# Fitting a nanobody to an archaeal Gins51 domain

How does a protein grip a surface where oily side chains lie among charged ones? Covering the nonpolar groups is favorable, but every polar group stripped of water along the way needs a new partner. That is the problem posed by our site, a patch of helix, strand and loop on an archaeal Gins51 C-terminal domain-containing protein.

Here is the target: MDLSFDEIRRIHRLEKNTSQLVEVEKEFYNELHAFLQKEKQAYLESLKDFSVSDTRRFSNLKKMVEEIFSMREKKLLNKALIASRTKEASEEHMALQEKELFKKMLELLEEHGALLNGLFENEAAEKKPSKDLNNLSVRILSDIPEFVGSDMKEYGPYRKGQKVAIPLKIAKLLESRKLGEVVREG

And here is the starting binder, a nanobody of 124 residues: QVQLVESGGGLVQAGDSLRLACAASGITSNIDYMGWFRQAPGKEREYIARINVGNGKAYYADSVKGRYTISRDNAKNTAYLQMNSLKPEDTANYYCAAITRFYFRGGPWYRAYWGQGTQVTVSS

Folding the sequences together gives this model.
Amino acid sequence: MDLSFDEIRRIHRLEKNTSQLVEVEKEFYNELHAFLQKEKQAYLESLKDFSVSDTRRFSNLKKMVEEIFSMREKKLLNKALIASRTKEASEEHMALQEKELFKKMLELLEEHGALLNGLFENEAAEKKPSKDLNNLSVRILSDIPEFVGSDMKEYGPYRKGQKVAIPLKIAKLLESRKLGEVVREG
Amino acid sequence: QVQLVESGGGLVQAGDSLRLACAASGITSNIDYMGWFRQAPGKEREYIARINVGNGKAYYADSVKGRYTISRDNAKNTAYLQMNSLKPEDTANYYCAAITRFYFRGGPWYRAYWGQGTQVTVSS
């Protein structure tokens, strides 16, 4: 849909006053680009006539757009950080370009979070080049559909209560998502 | 759902090169990676390579690093595997995979859809 100066002011005010992303259409940034080009041309035409009053309309518009972008960017980063910890992610109210950014941020933050798990492991994750000894016994806590791990191998489907032997990285993924727990073989 | 068609397999001699192609059709909007795997008789399917369809970044298994190159034609939804310096131990059925995104319990997960396979035989 077509954006207007008033709609952009409304979005700006709402973004400033809430911690959540304001609802925008999927094509928000494409529509914003089109609107900014239209307003820029109108501003340039007003300069040619010399009789147009000095309203600073386009300058104020640029400032609001920059502020909307910055506020939404901060909200996206915070949302991705929280989602990486809680394993609850929602793309609600994101524009198309923001969904792509959010997915990438979440992937990076989940990878970084695995560092913390590694800090608490005393053993020897440091030195031993062993592949077969990295499988862990894991009890499944919730039904899990078939998926592909970071090692490009297929896992599942798994049922609640099932005990499976899976690589360390996959076991940690399931544990971090509260979908499995490592079982000590004793 | 996505459908995959491989082509380019055949019989070649050791040292030759061969290029495989995999065309994806059907529902392709949730494909994040296209990849190649192979399976020799009596062995488990082995990961070879994958490519991120959005940014073109390629990843390789150590067993083929330096000899194989994966690439993609964005306009055709087609992934290519260039295999150089082929050896008899590269003989296998080669499978294309589409690695698709789905959401479950708080984030994206991945699932593979497989092609029919194309045979590559490398004779000495």
């Amino acid at each position: 849909m077509d954006l207007s100066f008033d709609e952009i002011r409304r979005i700006h005010r709402l973004e400033k006053n809430t911690s959540q992303l304001v609802e925008v259409e999927k094509e928000f940034y494409n529509e914003l680009h089109a609107f900014l080009q239209k307003e820029k041309q109108a501003y340039l035409e007003s300069l040619k006539d010399f009789s147009v009053s000095d309203t600073r309309r386009f300058s104020n518009l640029k400032k609001m757009v920059e502020e909307i972008f910055s506020m939404r960017e901060k909200k996206l980063l915070n949302k991705a950080l929280i989602a990486s910890r809680t394993k609850e992610a929602s793309e609600e109210h994101m524009a198309l370009q923001e969904k792509e950014l959010f997915k990438k941020m979440l992937e990076l933050l989940e990878e970084h979070g695995a560092l913390l798990n590694g800090l608490f492991e005393n053993e020897a994750a440091e030195k031993k080049p062993s592949k077969d000894l990295n499988n862990l016994s894991v009890r499944i806590l919730s039904d899990i559909p078939e998926f592909v791990g970071s090692d490009m191998k297929e896992y599942g489907p798994y049922r609640k209560g099932q005990k499976v032997a899976i690589p360390l990285k996959i076991a940690k993924l399931l544990e971090s998502r509260k979908l499995g727990e490592v079982v000590r073989e004793g | 759902q996505v459908q995959l068609v491989e082509s380019g397999g055949g019989l070649v001699q050791a040292g030759d090169s061969l290029r495989l192609a995999c065309a994806a059709s059907g529902i392709t909007s949730n494909i994040d990676y296209m990849g190649w795997f192979r399976q020799a008789p009596g062995k488990e399917r082995e990961y070879i390579a994958r490519i991120n369809v959005g940014n073109g970044k390629a990843y390789y298994a150590d067993s083929v690093k330096g000899r194989y190159t994966i690439s993609r034609d964005n306009a055709k939804n087609t992934a290519y595997l260039q295999m150089n310096s082929l050896k008899p131990e590269d003989t296998a059925n080669y499978y294309c995979a589409a690695i698709t995104r789905f959401y479950f319990r708080g984030g994206p997960w991945y699932r593979a859809y497989w092609g029919q396979g194309t045979q590559v035989t490398v004779s000495s």

All the structures and binding effects we discuss are a prediction model's guesses, presumably sensible but never measured. Residues are numbered sequentially along each chain, not by an antibody convention.

At the start, the nanobody's CDR3 loop lays aromatic rings on a nonpolar patch that includes target Pro145, Phe147 and Leu179, while framework and loop residues gather around target Met152. Each variant is made from, and compared with, the best design so far, which we call the working design.

## 1. Arg105Val and Arg111Val

We begin by turning two CDR3 arginines into valines. Arg105 hydrogen-bonds to target Ser142 and rests against Leu179, while Arg111 only grazes target Pro145, Glu146 and Val148.

The predicted loss is large. No reliable bound arrangement emerges, so we have no new contacts to inspect and cannot divide the blame.

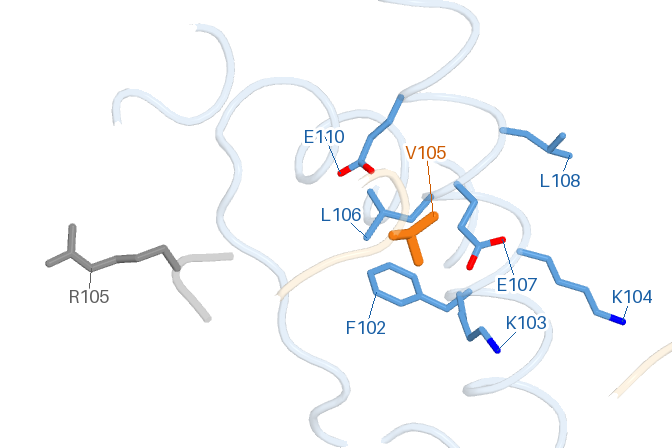
Arg105Val is overlaid on the earlier pose, with the old side chain gray, the new one orange, and target residues including Lys103, Leu106 and Glu107 blue. Only one of the repeated predictions is pictured each time, with dashes for its possible hydrogen bonds; the text counts only contacts that most of the models share.

## 2. Tyr110Arg and Ala112Asp

In CDR3, Tyr110 makes a backbone-to-backbone hydrogen bond with target Val148, and Ala112 lightly brushes target Val148 and Glu154. Both become charged.

Predicted affinity is far lower, and the nanobody cannot be placed with confidence. An aspartate near target Glu154 might be repelled, but either mutation could be responsible.

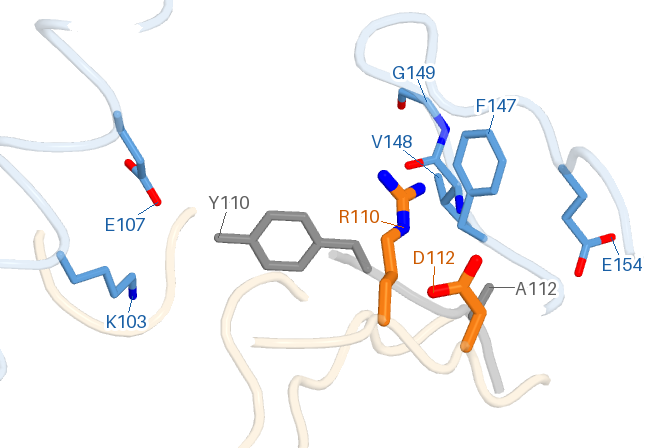
Tyr110Arg and Ala112Asp are superimposed on the earlier pose, near target Phe147, Val148 and Glu154.

## 3. Arg105Gln

Now Arg105 changes alone, putting a neutral amide in place of the charged group that meets target Ser142 and Leu179.

Predicted affinity is about the same. Glutamine keeps the Leu179 contact and loses the hydrogen bond, while nanobody Lys57 reaches target Glu123. The bond to Ser142 therefore seems dispensable.

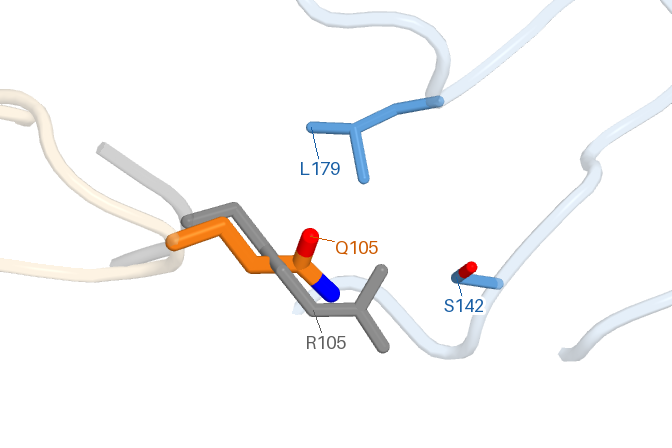
Arg105Gln appears with target Ser142 and Leu179, the old binder overlaid on the new pose.

## 4. Phe104Trp

Phe104, in CDR3, lies against target Ile144, Pro145 and Leu179. Tryptophan offers a larger ring system.

The predicted effect is neutral. Tryptophan retains those partners and adds target Asp143. As the nanobody shifts, its Trp109 gains target Arg177, but its Phe102 leaves target Phe147, so the changes may cancel.

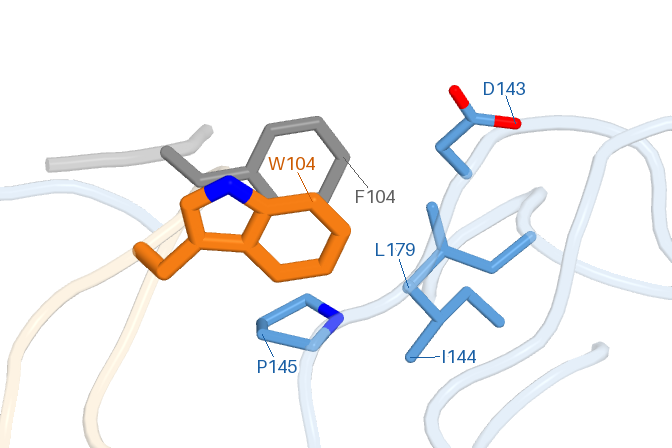
Phe104Trp is shown with target Asp143, Ile144, Pro145 and Leu179.

## 5. Pro108Arg

Pro108, also in CDR3, makes only glancing contact with target Arg177. Its rigid ring gives way to a flexible, positive side chain.

This variant is expected to be a stronger binder, and it becomes the working design. The pose moves, yet Arg108 merely brushes target Glu111 and Arg177, so direct contacts do not explain the gain. A freer backbone or attraction to the glutamate might contribute.

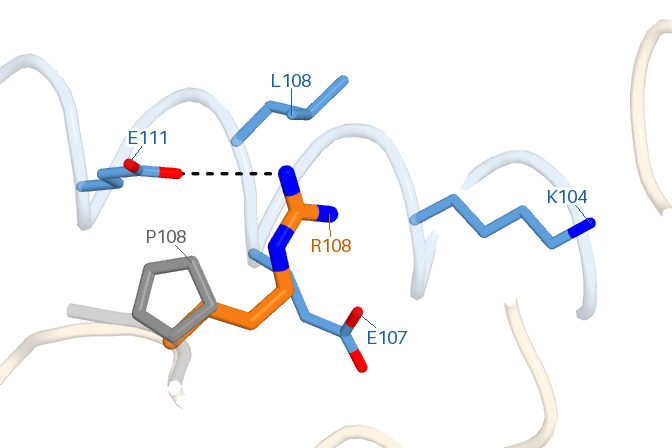
Pro108Arg appears near target Glu107, Leu108 and Glu111, the old binder overlaid on the new pose.

## 6. Tyr110Met

We return to Tyr110, whose backbone pairs with target Val148, and replace its ring with a flexible thioether.

Predicted affinity hardly moves. The backbone bond survives a shift in pose, and nanobody Tyr59 gains a hydrogen bond to target Glu121. A main-chain contact apparently does not need the ring.

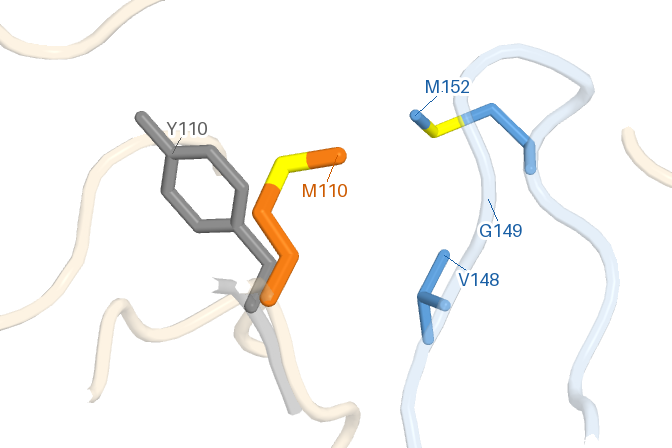
Tyr110Met is drawn in the new pose with target Val148, Gly149 and Met152.

## 7. Asn52Ser and Tyr110His

Asn52, in CDR2, has no lasting partner on the target. It becomes serine, while Tyr110, bonded to target Val148, becomes histidine.

There is no clear predicted gain or loss, so neither is kept. The nanobody moves, but Ser52 stays unengaged and His110 preserves the backbone bond, which probably explains the tolerance.

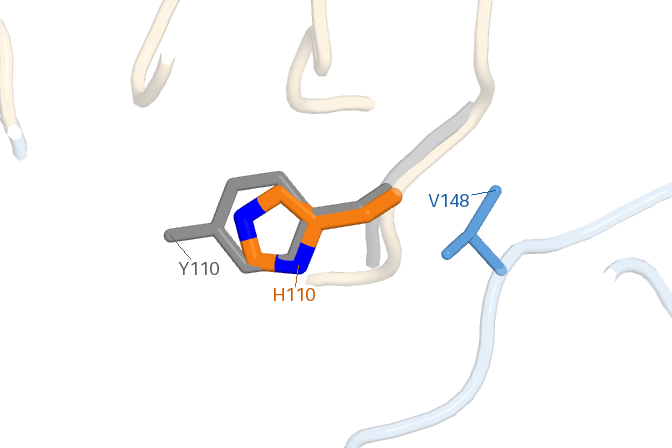
Tyr110His is drawn in the new pose beside target Val148.

## 8. Trp109Tyr

Trp109 of CDR3 nestles among target Phe147, Leu173, Leu174 and Leu179. Tyrosine is smaller and more polar.

The predicted effect is negative. In a shifted pose, tyrosine keeps Phe147 and both touches and hydrogen-bonds to target Arg177, which also gains a backbone hydrogen bond with nanobody Arg108. The leucine contacts vanish, however, and the new polar bonds presumably cannot repay that lost burial.

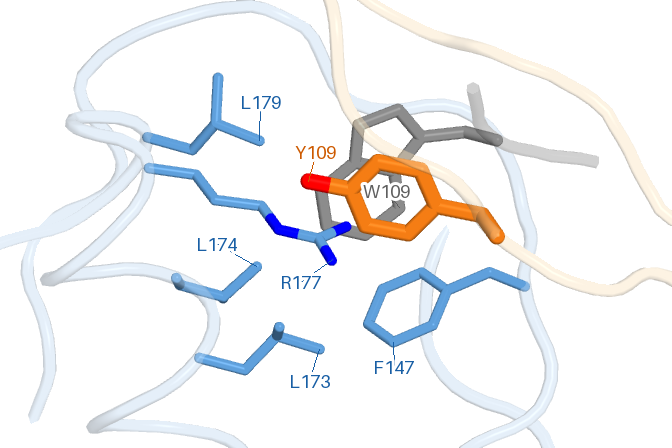
Trp109Tyr is shown among target Phe147, Leu173, Leu174, Arg177 and Leu179.

## 9. Phe104Ile

Here Phe104, which covers target Ile144, Pro145 and Leu179, trades its ring for a branched aliphatic group.

Predicted affinity is lower. The pose changes, and isoleucine reaches Pro145 and Leu179 but misses Ile144. Since tryptophan is tolerated, the breadth of a ring seems to matter beyond simple oiliness.

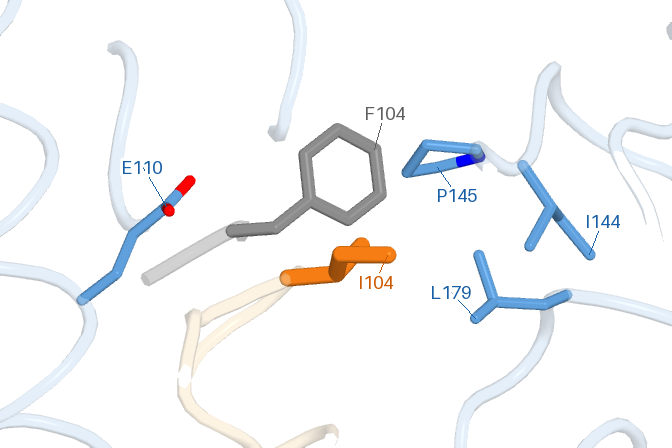
Phe104Ile is drawn in the new pose with target Glu110, Ile144, Pro145 and Leu179.

## 10. Phe102Val and Phe104Leu

Two CDR3 rings become aliphatic together. Phe102 sits on target Pro145 and Phe147, and Phe104 on target Ile144, Pro145 and Leu179.

The result is a large predicted loss, with no trustworthy pose. Aromatic faces stack well against proline, so removing both may undo the hold around Pro145, though we cannot separate their contributions.

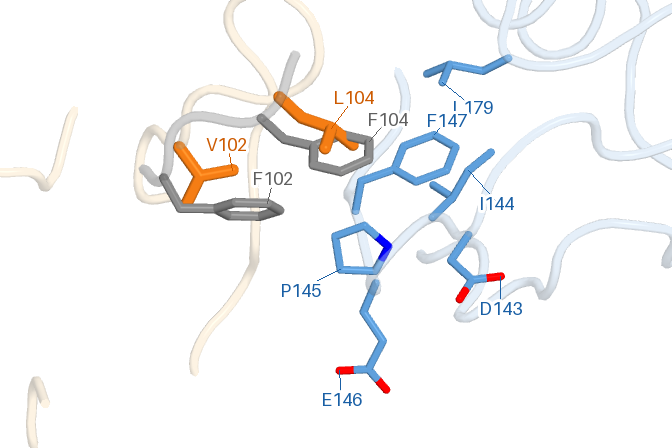
Phe102Val and Phe104Leu are shown with target Asp143 through Phe147, and Leu179.

## 11. Ile99Val and Gly106Glu

Ile99, at the start of CDR3, leans on target Met152, whereas Gly106 has no consistent contact. The first shrinks and the second acquires a charge.

We expect a weaker binder from this pair. In the altered pose, Val99 scarcely reaches Met152 and Glu106 finds no steady partner. Looser packing or the loss of glycine's flexibility could each be the cause.

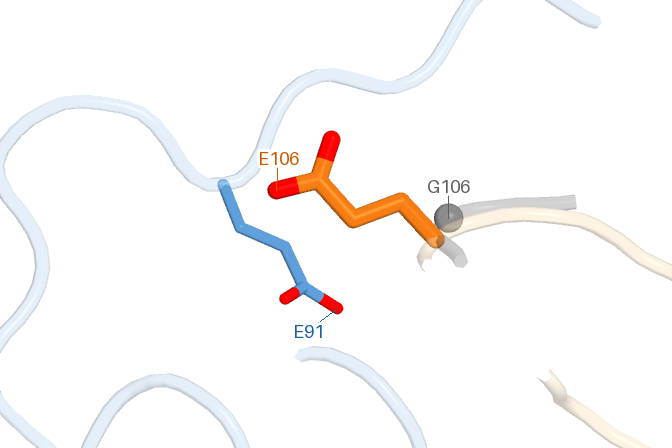
Gly106Glu is drawn in the new pose with target Glu91.

## 12. Ser29Asp

Over in CDR1, Ser29 makes no sustained contact with the target. Aspartate adds a negative charge there.

Predicted affinity is essentially unchanged. Although the pose shifts, Asp29 is also unengaged, and its charge probably stays in water.

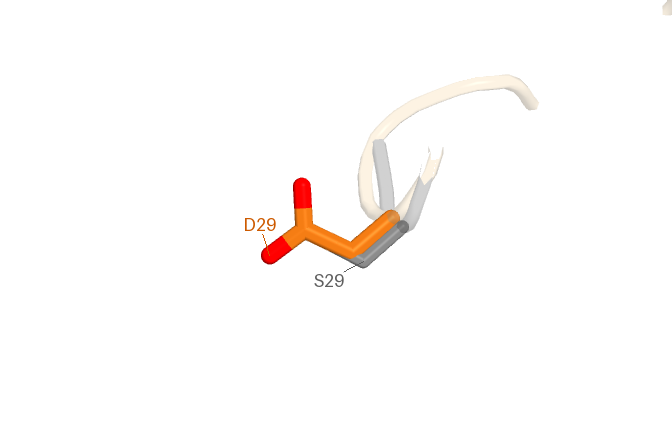
Ser29Asp is shown in the new pose, with no target residue near enough to draw.

## 13. Gly107Tyr and Tyr110His

Gly107 in CDR3 just skims target Arg177, and now receives a large ring. Alongside it, Tyr110, the backbone partner of target Val148, again becomes histidine.

Predicted affinity is much higher, and both mutations join Arg108 in the working design. Tyr107 lies against target Asn117, Glu121 and Arg177, while His110 keeps the backbone bond. The nanobody resettles so that its Tyr59 touches and hydrogen-bonds to target Glu126, and its Tyr103 meets target Glu111. In exchange, its Phe104, Arg105 and Trp109 give up interactions with target Leu179, Ser142 and Leu173, respectively.

Because His110 is part of the neutral variant 7, Tyr107 is the likelier source of the gain, perhaps by bridging helical parts of the target. It is never tested alone, however.

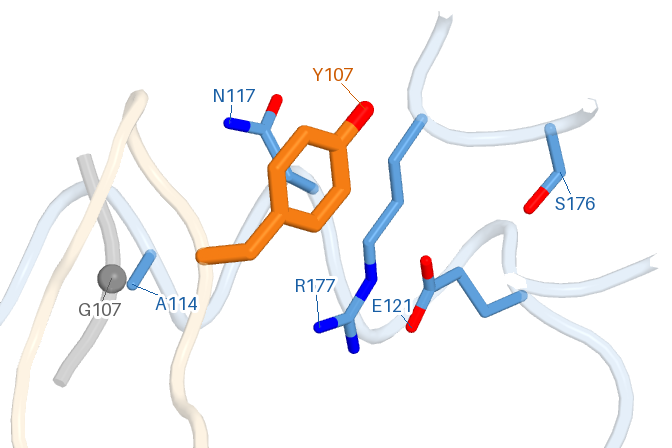
Gly107Tyr is shown with target Ala114, Asn117, Glu121, Ser176 and Arg177.

## 14. Arg105Asp and His110Tyr

Arg105 now only brushes target Ser142 and Leu179. Its charge is reversed, and His110, paired with target Val148, reverts to tyrosine.

The predicted effect is negligible, and the working design stays. Asp105 forms a salt bridge and a backbone hydrogen bond with target Lys87, and Tyr110 keeps its pairing. Nanobody Phe102 loses target Phe147, which may offset the new bonds.

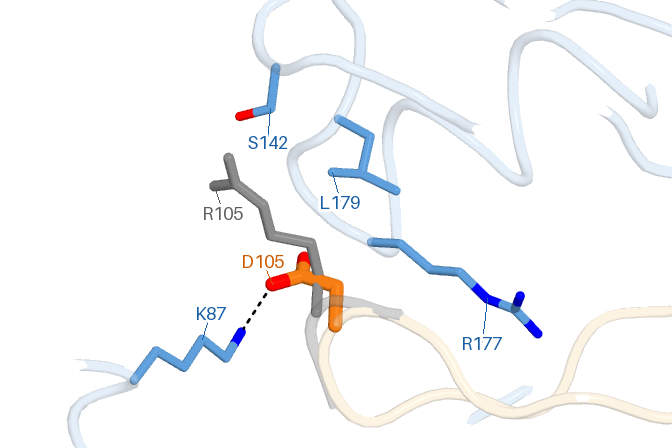
Arg105Asp is shown with target Lys87, Ser142, Arg177 and Leu179.

## 15. Tyr33Asn and Phe104Val

Tyr33 in CDR1 grazes target Glu126, and Phe104 rests on target Ile144 and Pro145. Both get smaller.

This brings a predicted loss. Asn33 has no stable partner, and Val104 holds only Pro145. Nanobody Trp109 picks up target Ile144 and Pro145, but nanobody Tyr59 and Phe102 lose target Glu126 and Phe147, respectively. That fits a preference for a ring at 104, although Asn33 may share the blame.

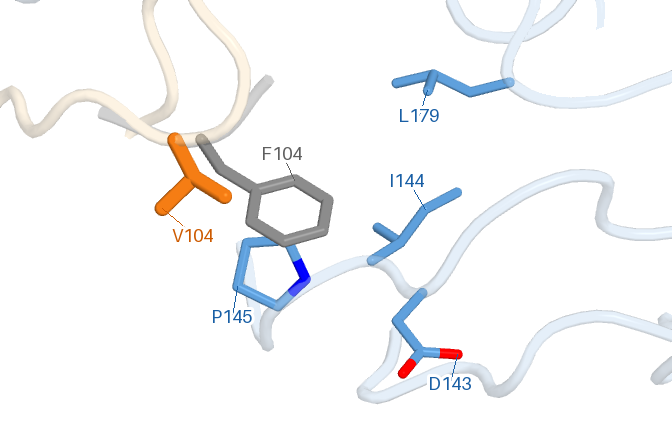
Phe104Val is shown with target Asp143, Ile144, Pro145 and Leu179.

## 16. Ile99Leu

In the working design, Ile99 no longer touches the target consistently. Leucine moves its branch point one carbon outward.

Predicted affinity stays level, so the mutation is not kept. Leu99 reaches target Val148 and Met152, and nanobody Phe104 regains target Leu179. The contacts do not explain why this extra packing brings no benefit.

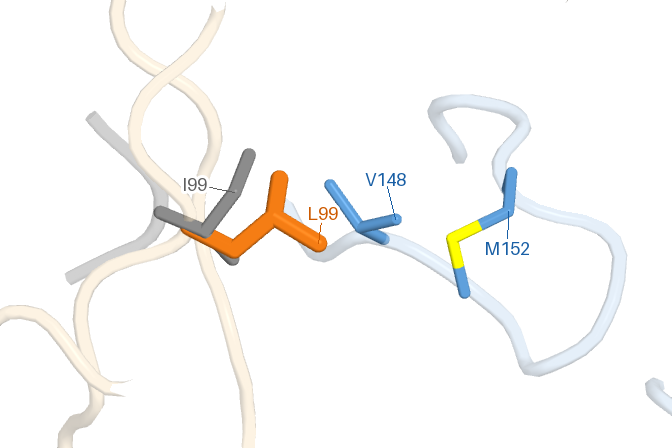
Ile99Leu is shown beside target Val148 and Met152.

## What this target wants

The best design overall is variant 13, carrying Gly107Tyr, Pro108Arg and Tyr110His. It is expected to be a far stronger binder than the starting nanobody, though its modelled interface is only moderately certain.

Here is its sequence: QVQLVESGGGLVQAGDSLRLACAASGITSNIDYMGWFRQAPGKEREYIARINVGNGKAYYADSVKGRYTISRDNAKNTAYLQMNSLKPEDTANYYCAAITRFYFRGYRWHRAYWGQGTQVTVSS

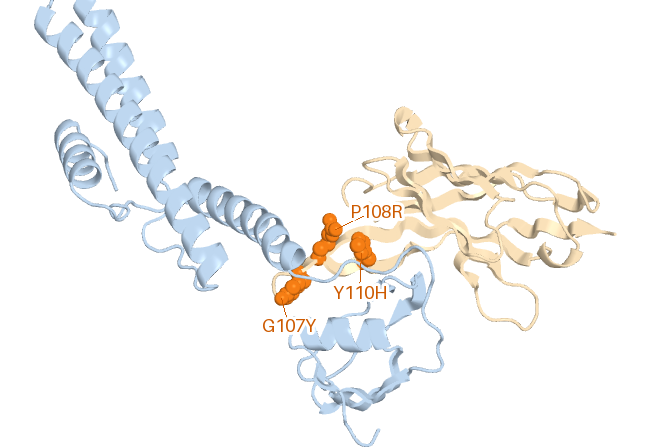
The final complex shows the target in pale blue and the nanobody in pale orange, with side chains that differ from the start as orange spheres.

The predictions favor an aromatic CDR3. On the nonpolar patch, that means Phe102 against target Pro145 and Phe147, phenylalanine or tryptophan at 104 over target Ile144 and Pro145, and tryptophan at 109 against target Phe147, Leu174 and Leu179. Toward the helices, they favor Tyr107 and Arg108 beside target Arg177, with Gly106 making a backbone hydrogen bond to target Asn117.

Nanobody position 110 bonds to target Val148 through its backbone, and accepts tyrosine, histidine or methionine. Nanobody Phe37, Tyr47 and Arg50 surround target Met152, while Tyr59, Tyr103 and Trp114 meet target glutamates, though no variant tests these residues.

The predictions argue against aliphatic replacements at 104 and tyrosine at 109. They also disfavor four pairs whose members we cannot fully separate: valines at 105 and 111, Arg110 with Asp112, Val102 with Leu104, and Val99 with Glu106. Above all, they favor keeping broad rings on the nonpolar patch, since an added hydrogen bond or salt bridge does not reliably raise predicted affinity here.